The binder covers a largely hydrophobic surface of a bacterial ester cyclase, where helices, strands and loops bring together nonpolar side chains and exposed backbone groups. It is a 70-residue minibinder that meets this surface mainly with its first and third helices.

Target sequence: MERFTSEFLPTGDPALARKFISPDVVMHFGGGTQQGRDMYLGIVAANMKAFPDLKWTVEDMRAEGDTVAIRYTMTGTHEGPFAGVEATGRAIRAESMAFYRLAHGKIVEERAQLDMLSILQQMGAIPAP

Starting binder sequence: GLDELEEIVRAALSIARSARNAPDFEERAESLERRYRRYRREHGNEPGAFFLFHVFDVAMRYARRLAASQ

Modelled complex:
């Protein structure tokens, strides 16, 4: 997992995705589920287009059996379309958490949360508290 | 594609921005939620849609919280 976070996440490189991510990966986010490494790559690419300097900083990592849990700080500058909102130029910082299940050295399942409300508030898309 | 879903999400964000002082809030929210539910029935498996579904859900929950606090 350390190489996934240090090598793949900063770049979204498709060649690295084949190294770390199962072709049949299952992703759970926001109550929804999607499947497939190509889908995973598309999501990463869209996020990096919206935030070209996107960075996921590992704050905490725990492992047990075939499962790894990671807490991240996400940072980036809103320089492209995100969630239907045109670039605002605002810097954002949000916490994220993910559970990864591994099989045969690859990620086969990811269950993630992102502090989406905070991101939308920081972008000015919805009112701050 | 996702163009219609992005329009729906932008509308949800607009509703949330005005929710604190919106006499027509419930009418606008219900109309948009009907459009959203239809979209999900017809296009729910579009690649990349689940992030935008999450954004819609977050925006509308927040908007309803803001409207109710008035």
């Amino acid at each position: 997992m350390e190489r996934f976070t240090s090598e793949f996440l900063p770049t979204g490189d498709p060649a690295l995705a084949r190294k770390f991510i199962s072709p049949d990966v299952v992703m759970h986010f926001g109550g929804g589920t999607q499947q497939g490494r190509d889908m995973y790559l598309g999501i990463v690419a869209a996020n990096m287009k919206a935030f070209p300097d996107l960075k996921w900083t590992v704050e905490d990592m725990r492992a047990e059996g075939d499962t790894v849990a990671i807490r991240y700080t996400m940072t980036g500058t809103h320089e492209g379309p995100f969630a239907g909102v045109e670039a605002t130029g605002r810097a954002i910082r949000a916490e994220s958490m993910a559970f990864y299940r591994l099989a045969h050295g690859k990620i086969v399942e990811e269950r993630a949360q992102l502090d989406m409300l905070s991101i939308l508030q920081q972008m000015g898309a919805i009112p701050a508290p | 594609g996702l163009d219609e879903l992005e329009e729906i999400v932008r509308a949800a964000l607009s509703i949330a921005r005005s929710a604190r002082n919106a006499p027509d809030f419930e009418e606008r929210a219900e109309s948009l939620e009907r459009r959203y539910r239809r979209y999900r029935r017809e296009h729910g498996n579009e690649p990349g849609a689940f992030f935008l579904f999450h954004v819609f859900d977050v925006a509308m929950r927040y908007a309803r919280r803001l409207a109710a606090s008035q």

Every structure and outcome here is a model's prediction, and none has been checked by experiment. Each mutation is made in the binder and compared with the baseline, the best design up to that point.

Problem: Is the R10Q mutant, altered in helix 1, predicted to bind more tightly or more loosely than the starting baseline?

Solution: More loosely. Binder R10 rests on target G84 and hydrogen-bonds to its backbone, whereas the shorter glutamine only grazes that loop. The bond between binder Y62 and target Q121 also disappears. Arginine's reach probably matters here, and it stays.

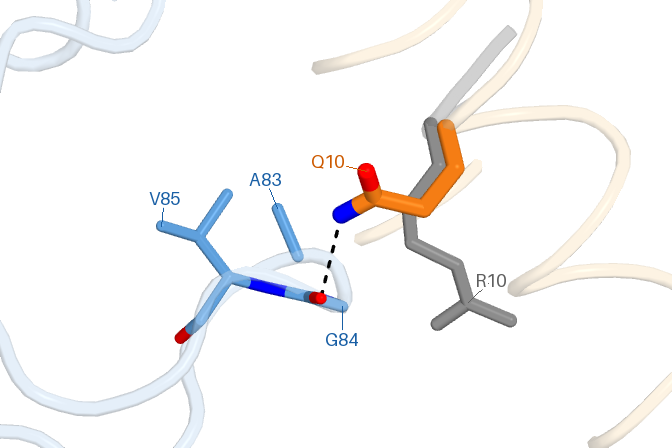
R10Q beside target A83, G84 and V85, with the old side chain in gray, the new one in orange and target residues in blue. Dashes in these pictures mark polar contacts in a single prediction; the description keeps to bonds found in a majority of the models.

Problem: What does G48Y, in the loop before helix 3, do to predicted affinity?

Solution: It raises it. The glycine hardly reaches target Q34 and M39, but tyrosine lies against target A46 and hydrogen-bonds to the backbone of target A83. Although binder F50 loses touch with target T33, filling unused space with a ring seems to pay. G48Y joins the baseline.

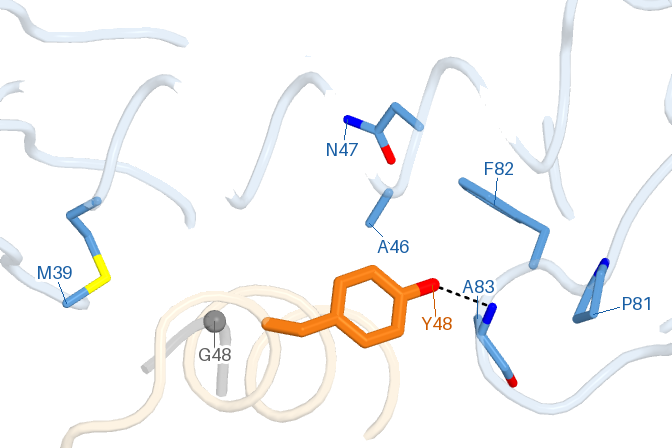
G48Y with target M39, A46, F82 and A83.

Problem: True or false: R17F, in helix 1, weakens predicted binding.

Solution: True, and by a large margin. Binder R17 touches target A125 and hydrogen-bonds to its backbone. Phenylalanine gives up both and settles on target I126 and P127. A rigid, uncharged ring may be a poor substitute for a flexible, charged chain at this edge of the interface.

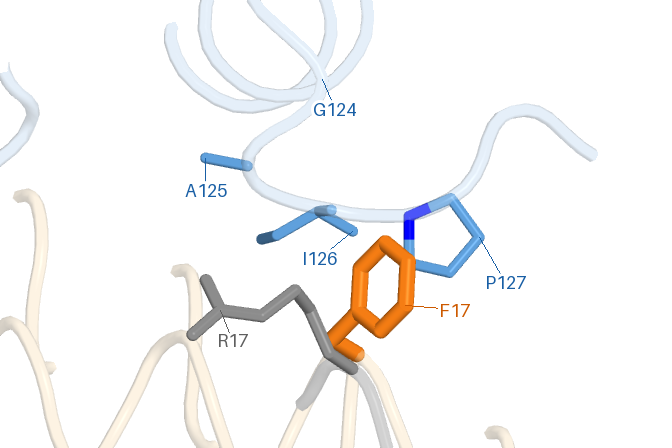
R17F with target A125, I126 and P127.

Problem: Is predicted binding preserved with L13E, in helix 1?

Solution: No, it is greatly reduced. Binder L13 sits against target L120 and A125, while glutamate touches A125 and I126 and lets go of L120. Binder R17 also stops resting on target A125, and binder H54 on target F29. Placing a charge among these nonpolar groups is probably costly.

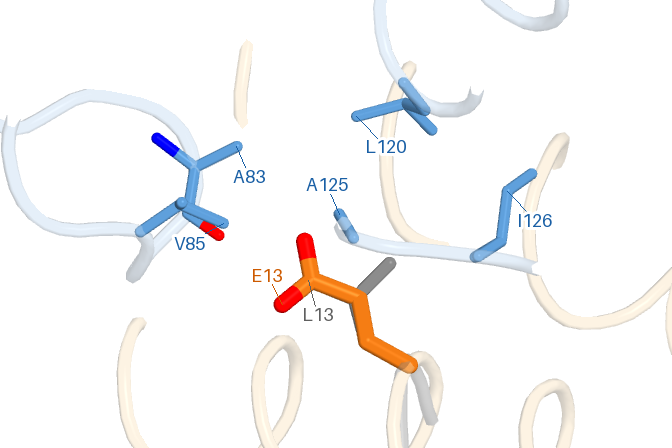
L13E with target L120, A125 and I126.

Problem: Which way does predicted affinity move with F51Y, in helix 3?

Solution: Downward. Tyrosine keeps the phenylalanine's contacts with target F29, F82 and M116, and adds target I43 and a hydrogen bond to target N47. Binder Y48 shifts from target A46 to G42. The new bond may not repay the cost of taking a hydroxyl out of water into a greasy pocket.

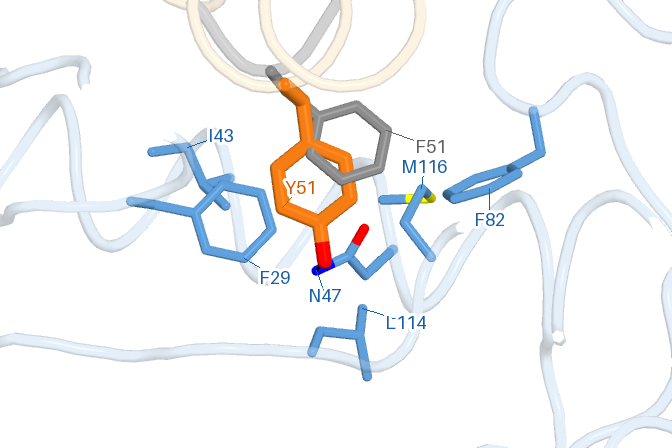
F51Y with target F29, I43, N47, F82 and M116.

Problem: Is the P47V mutant, altered in the loop before helix 3, expected to outperform the baseline?

Solution: No, it underperforms. Proline and valine both lean on target M39, so the contacts leave the loss unexplained. Proline restricts the backbone and may help hold this binder loop in shape.

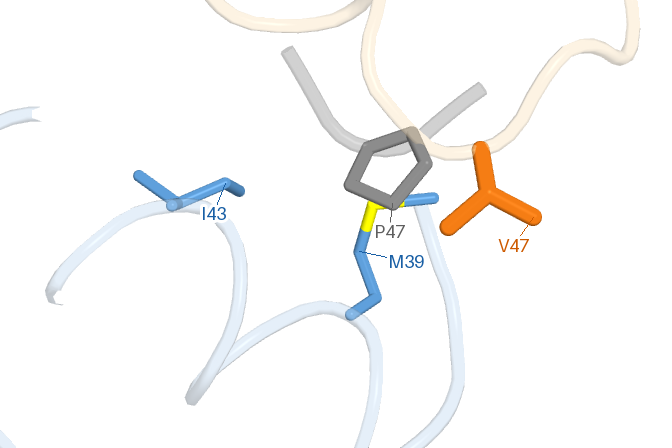
P47V with target M39 and I43.

Problem: Should the S18E mutant, altered in helix 1, bind more tightly or more loosely than the baseline?

Solution: Far more loosely, by prediction. Neither serine nor glutamate makes a lasting contact with the target, and the only addition is binder P47 touching target G42. The cause is unclear, though it could lie within the binder's own fold.

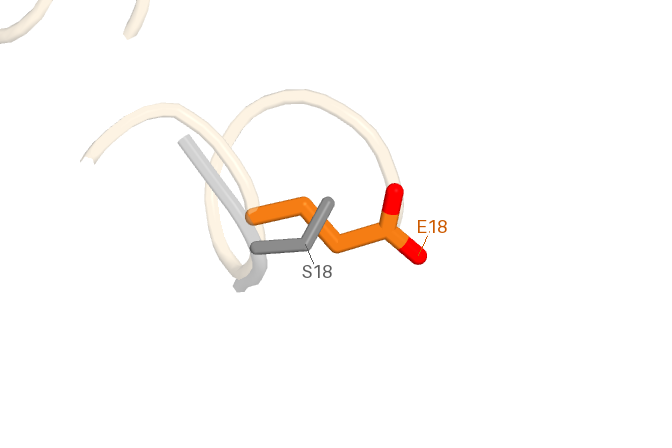
S18E, with no target residue near enough to be drawn.

Problem: What does P47I do to computed affinity?

Solution: It lowers it sharply. Isoleucine retains proline's contact with target M39 and also reaches target G42, to no benefit. Like valine, it branches close to the backbone and lacks proline's ring, which supports the idea that loop shape matters more here than added contact.

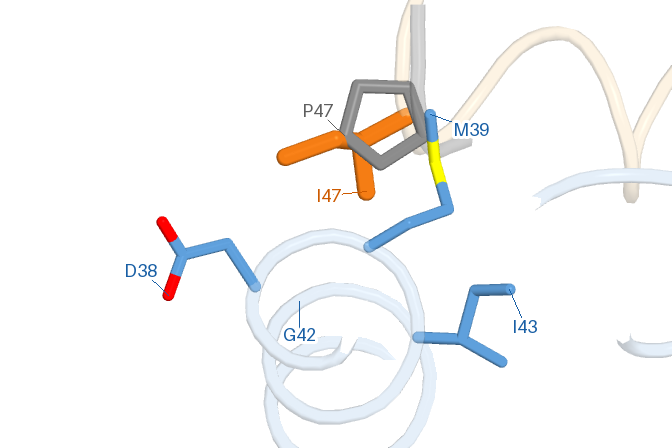
P47I with target M39, G42 and I43.

Problem: True or false: E6N, early in helix 1, makes a weaker binder in the model.

Solution: True. Both side chains lie against target G84, and binder F50 even regains target T33, so contacts do not account for the result. Asparagine removes a negative charge and suits helices less well than glutamate, and either change could contribute.

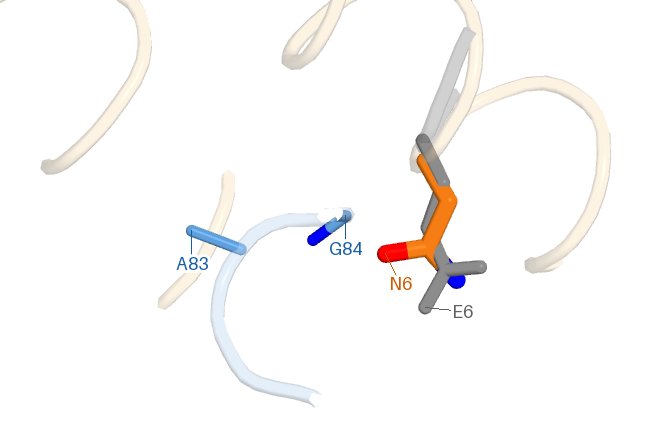
E6N with target A83 and G84.

Problem: Does predicted binding survive L52A, in helix 3?

Solution: It is much reduced. Alanine still touches target A83, as leucine does, but the surroundings rearrange. Binder P47 gains target G42 and I43, and binder Y48 moves from target A46 onto A83. Binder L13 loses target L120, and binder H54 loses target F29. Leucine's bulk probably helps seat both helices.

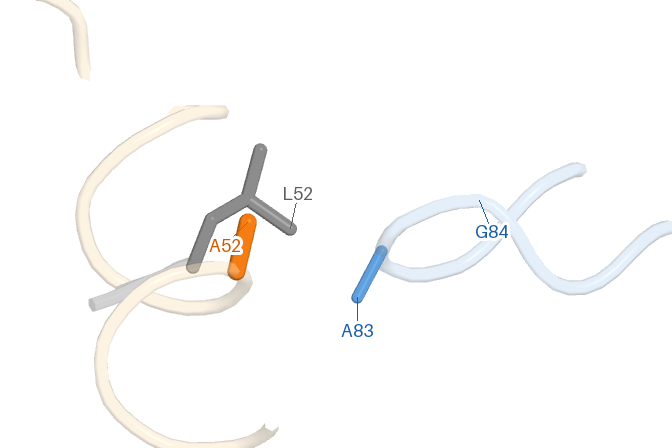
L52A with target A83 and G84.

Problem: In which direction does R17K move predicted affinity?

Solution: Neither; it stays about level. Lysine remains against target A125 without arginine's hydrogen bond to the backbone, and binder Y48 picks up target G42. That bond therefore looks dispensable. Taken with R17F, this suggests that a long, positively charged side chain is what counts. The baseline keeps arginine.

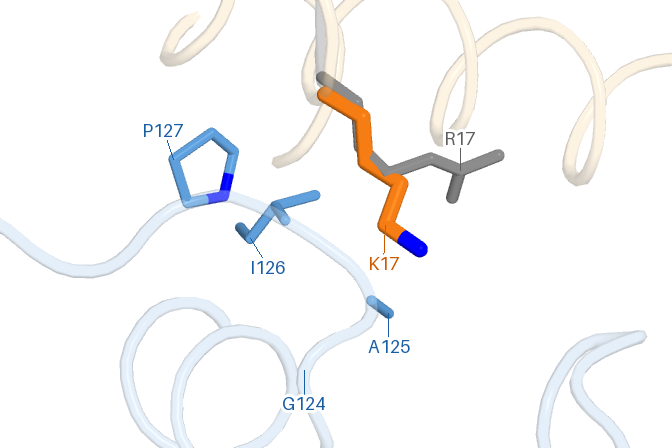
R17K with target G124, A125 and I126.

Problem: Does the L13Y mutant outperform the baseline in the model?

Solution: Yes, it does. Tyrosine preserves leucine's contacts with target L120 and A125, extends to target V85 and I126, and hydrogen-bonds to the backbone of target A83. Binder Y48 trades target A46 for G42 and I43, binder Y62 gains a bond to the backbone of target A128, and binder R17 no longer rests on target A125. Unlike glutamate, tyrosine appears to cover this nonpolar patch while finding a partner for its polar tip. L13Y joins G48Y in the baseline.

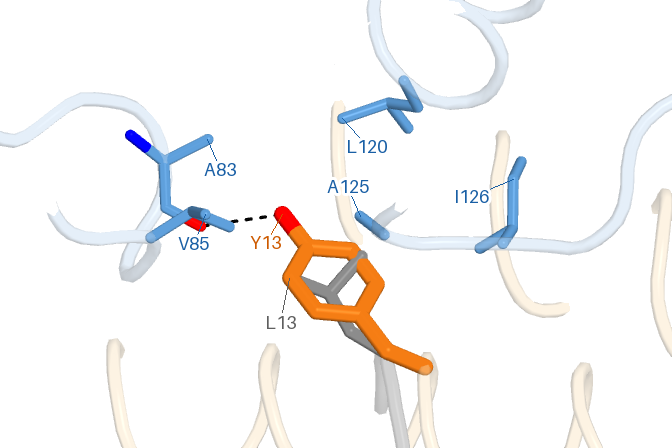
L13Y with target A83, V85, L120, A125 and I126.

Problem: Is the V58A mutant, altered in helix 3, expected to bind more tightly or more loosely than the baseline?

Solution: Much more loosely. Binder V58 fits against target M116 and L117, whereas alanine only brushes L117. Trimming the side chain probably leaves a gap in the hydrophobic middle of the interface.

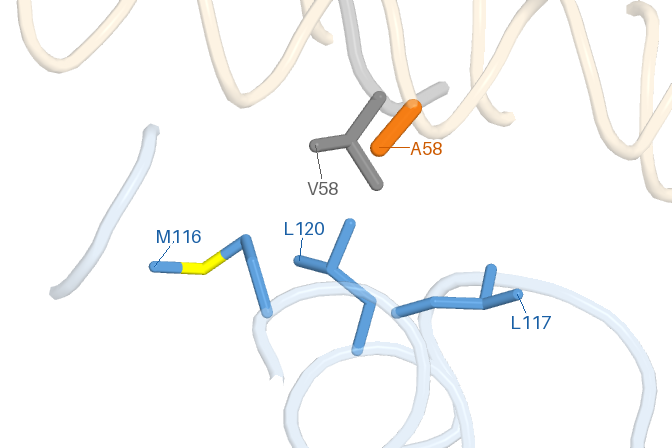
V58A with target M116, L117 and L120.

Problem: What does F51L do to predicted affinity?

Solution: Nothing meaningful. In the present baseline, binder F51 rests on target F29, and leucine leans on target F82 instead. Exchanging one nonpolar contact for another seems to be an even trade, so an aromatic ring looks optional. Phenylalanine stays.

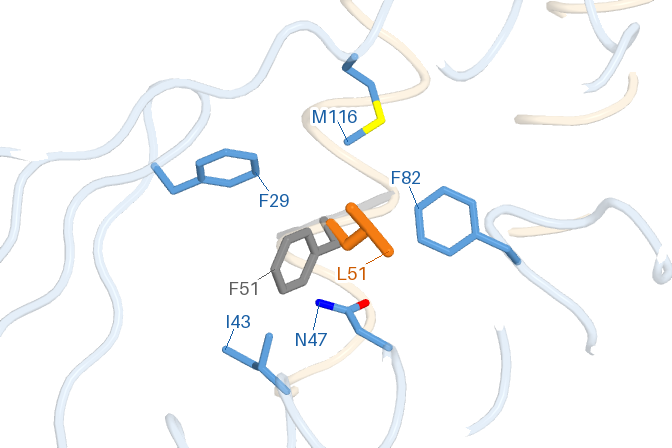
F51L with target F29, I43 and F82.

Problem: True or false: Y13R, in helix 1, weakens computed binding.

Solution: True, severely. Binder Y13 spans target V85, L120, A125 and I126 and bonds to the backbone of target A83. With arginine, the model cannot place the binder reliably, so no new contacts can be described. Together with L13E, the result suggests that this patch rejects charge of either sign.

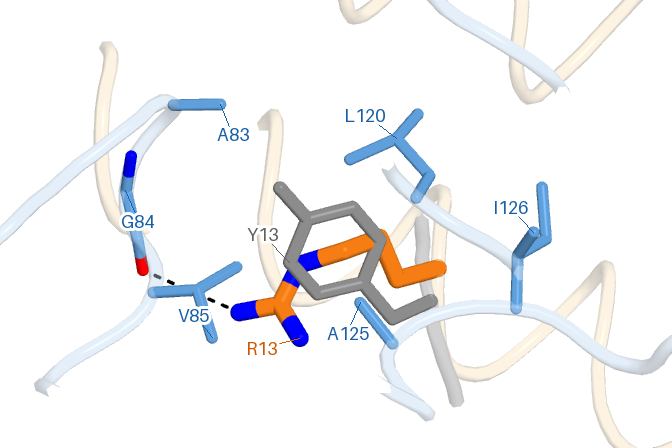
Y13R with target A83, V85, L120, A125 and I126.

Problem: Is predicted binding preserved in the F51I mutant?

Solution: Yes, essentially. Isoleucine exchanges target F29 for I43 and F82. Binder P47 gains target G42 and I43, while binder Y48 leaves them and bonds to the backbone of target A83. Binder Y62 loses its bond to target A128. The pocket seems to accept varied nonpolar shapes more readily than tyrosine's hydroxyl. The baseline is unchanged.

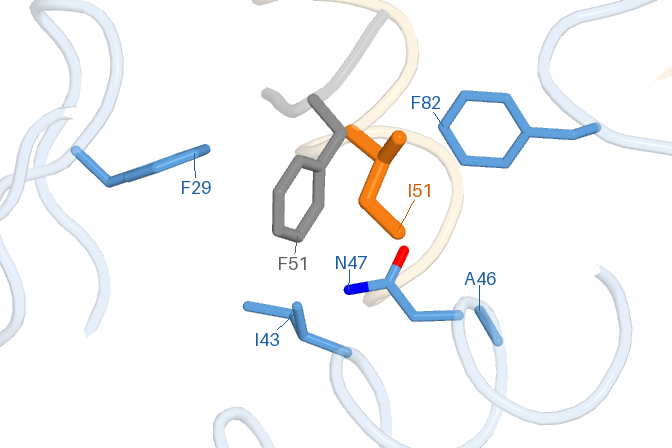
F51I with target F29, I43 and F82.

Problem: Where does predicted affinity go with F50H, in helix 3?

Solution: It stays roughly where it is. Binder F50 lies against target F29, Q34 and I43, while histidine keeps only Q34 and forms a hydrogen bond with it. The polar interaction may offset the lost hydrophobic contact. Phenylalanine is retained.

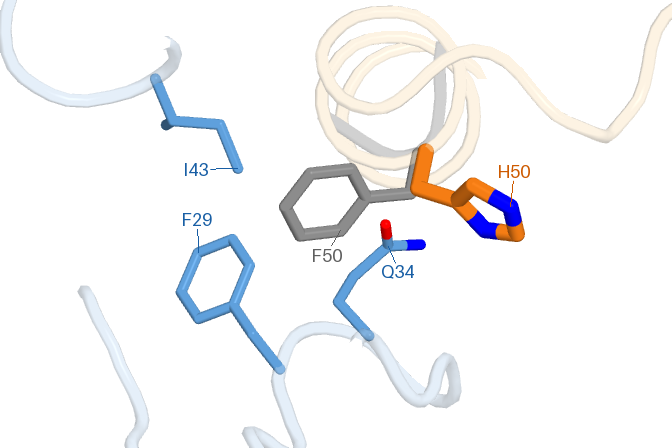
F50H with target F29, Q34 and I43.

The best design overall carries G48Y and L13Y. It is predicted to bind far better than the starting binder, and its interface is modelled with confidence.

Final binder sequence: GLDELEEIVRAAYSIARSARNAPDFEERAESLERRYRRYRREHGNEPYAFFLFHVFDVAMRYARRLAASQ

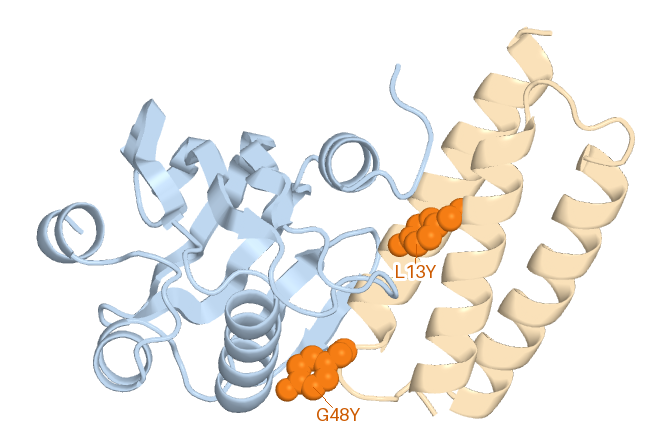
The whole final complex, with the target in pale blue, the binder in pale orange and the side chains that differ from the start as orange spheres.

For this target, the predictions favor a well-filled hydrophobic center bordered by hydrogen bonds to the target's loops. On binder helix 3, V58 against target M116 and L117 and L52 against target A83 both need more bulk than alanine offers. Binder position 51 suits phenylalanine, leucine or isoleucine, and position 50 takes phenylalanine or histidine beside target Q34. Binder H54, V55, Y62 and L66 also line the interface, with Y62 bonding to target Q121 and the backbone of target P127 and A128, but no mutation tests them.

On binder helix 1, the predictions favor tyrosine at 13, covering the patch around target L120 and bonding to the backbone of target A83. They also favor glutamate at 6 and arginine at 10 beside target G84, and arginine or lysine at 17 beside target A125. The binder loop does best with proline at 47 and tyrosine at 48, which ends up against target G42 and I43.

The changes to avoid, by these predictions, are charge at binder position 13, phenylalanine at 17, glutamate at 18, valine or isoleucine at 47, and tyrosine at 51. An extra contact or hydrogen bond is no guarantee of better predicted binding, since the whole side chain has to suit its surroundings.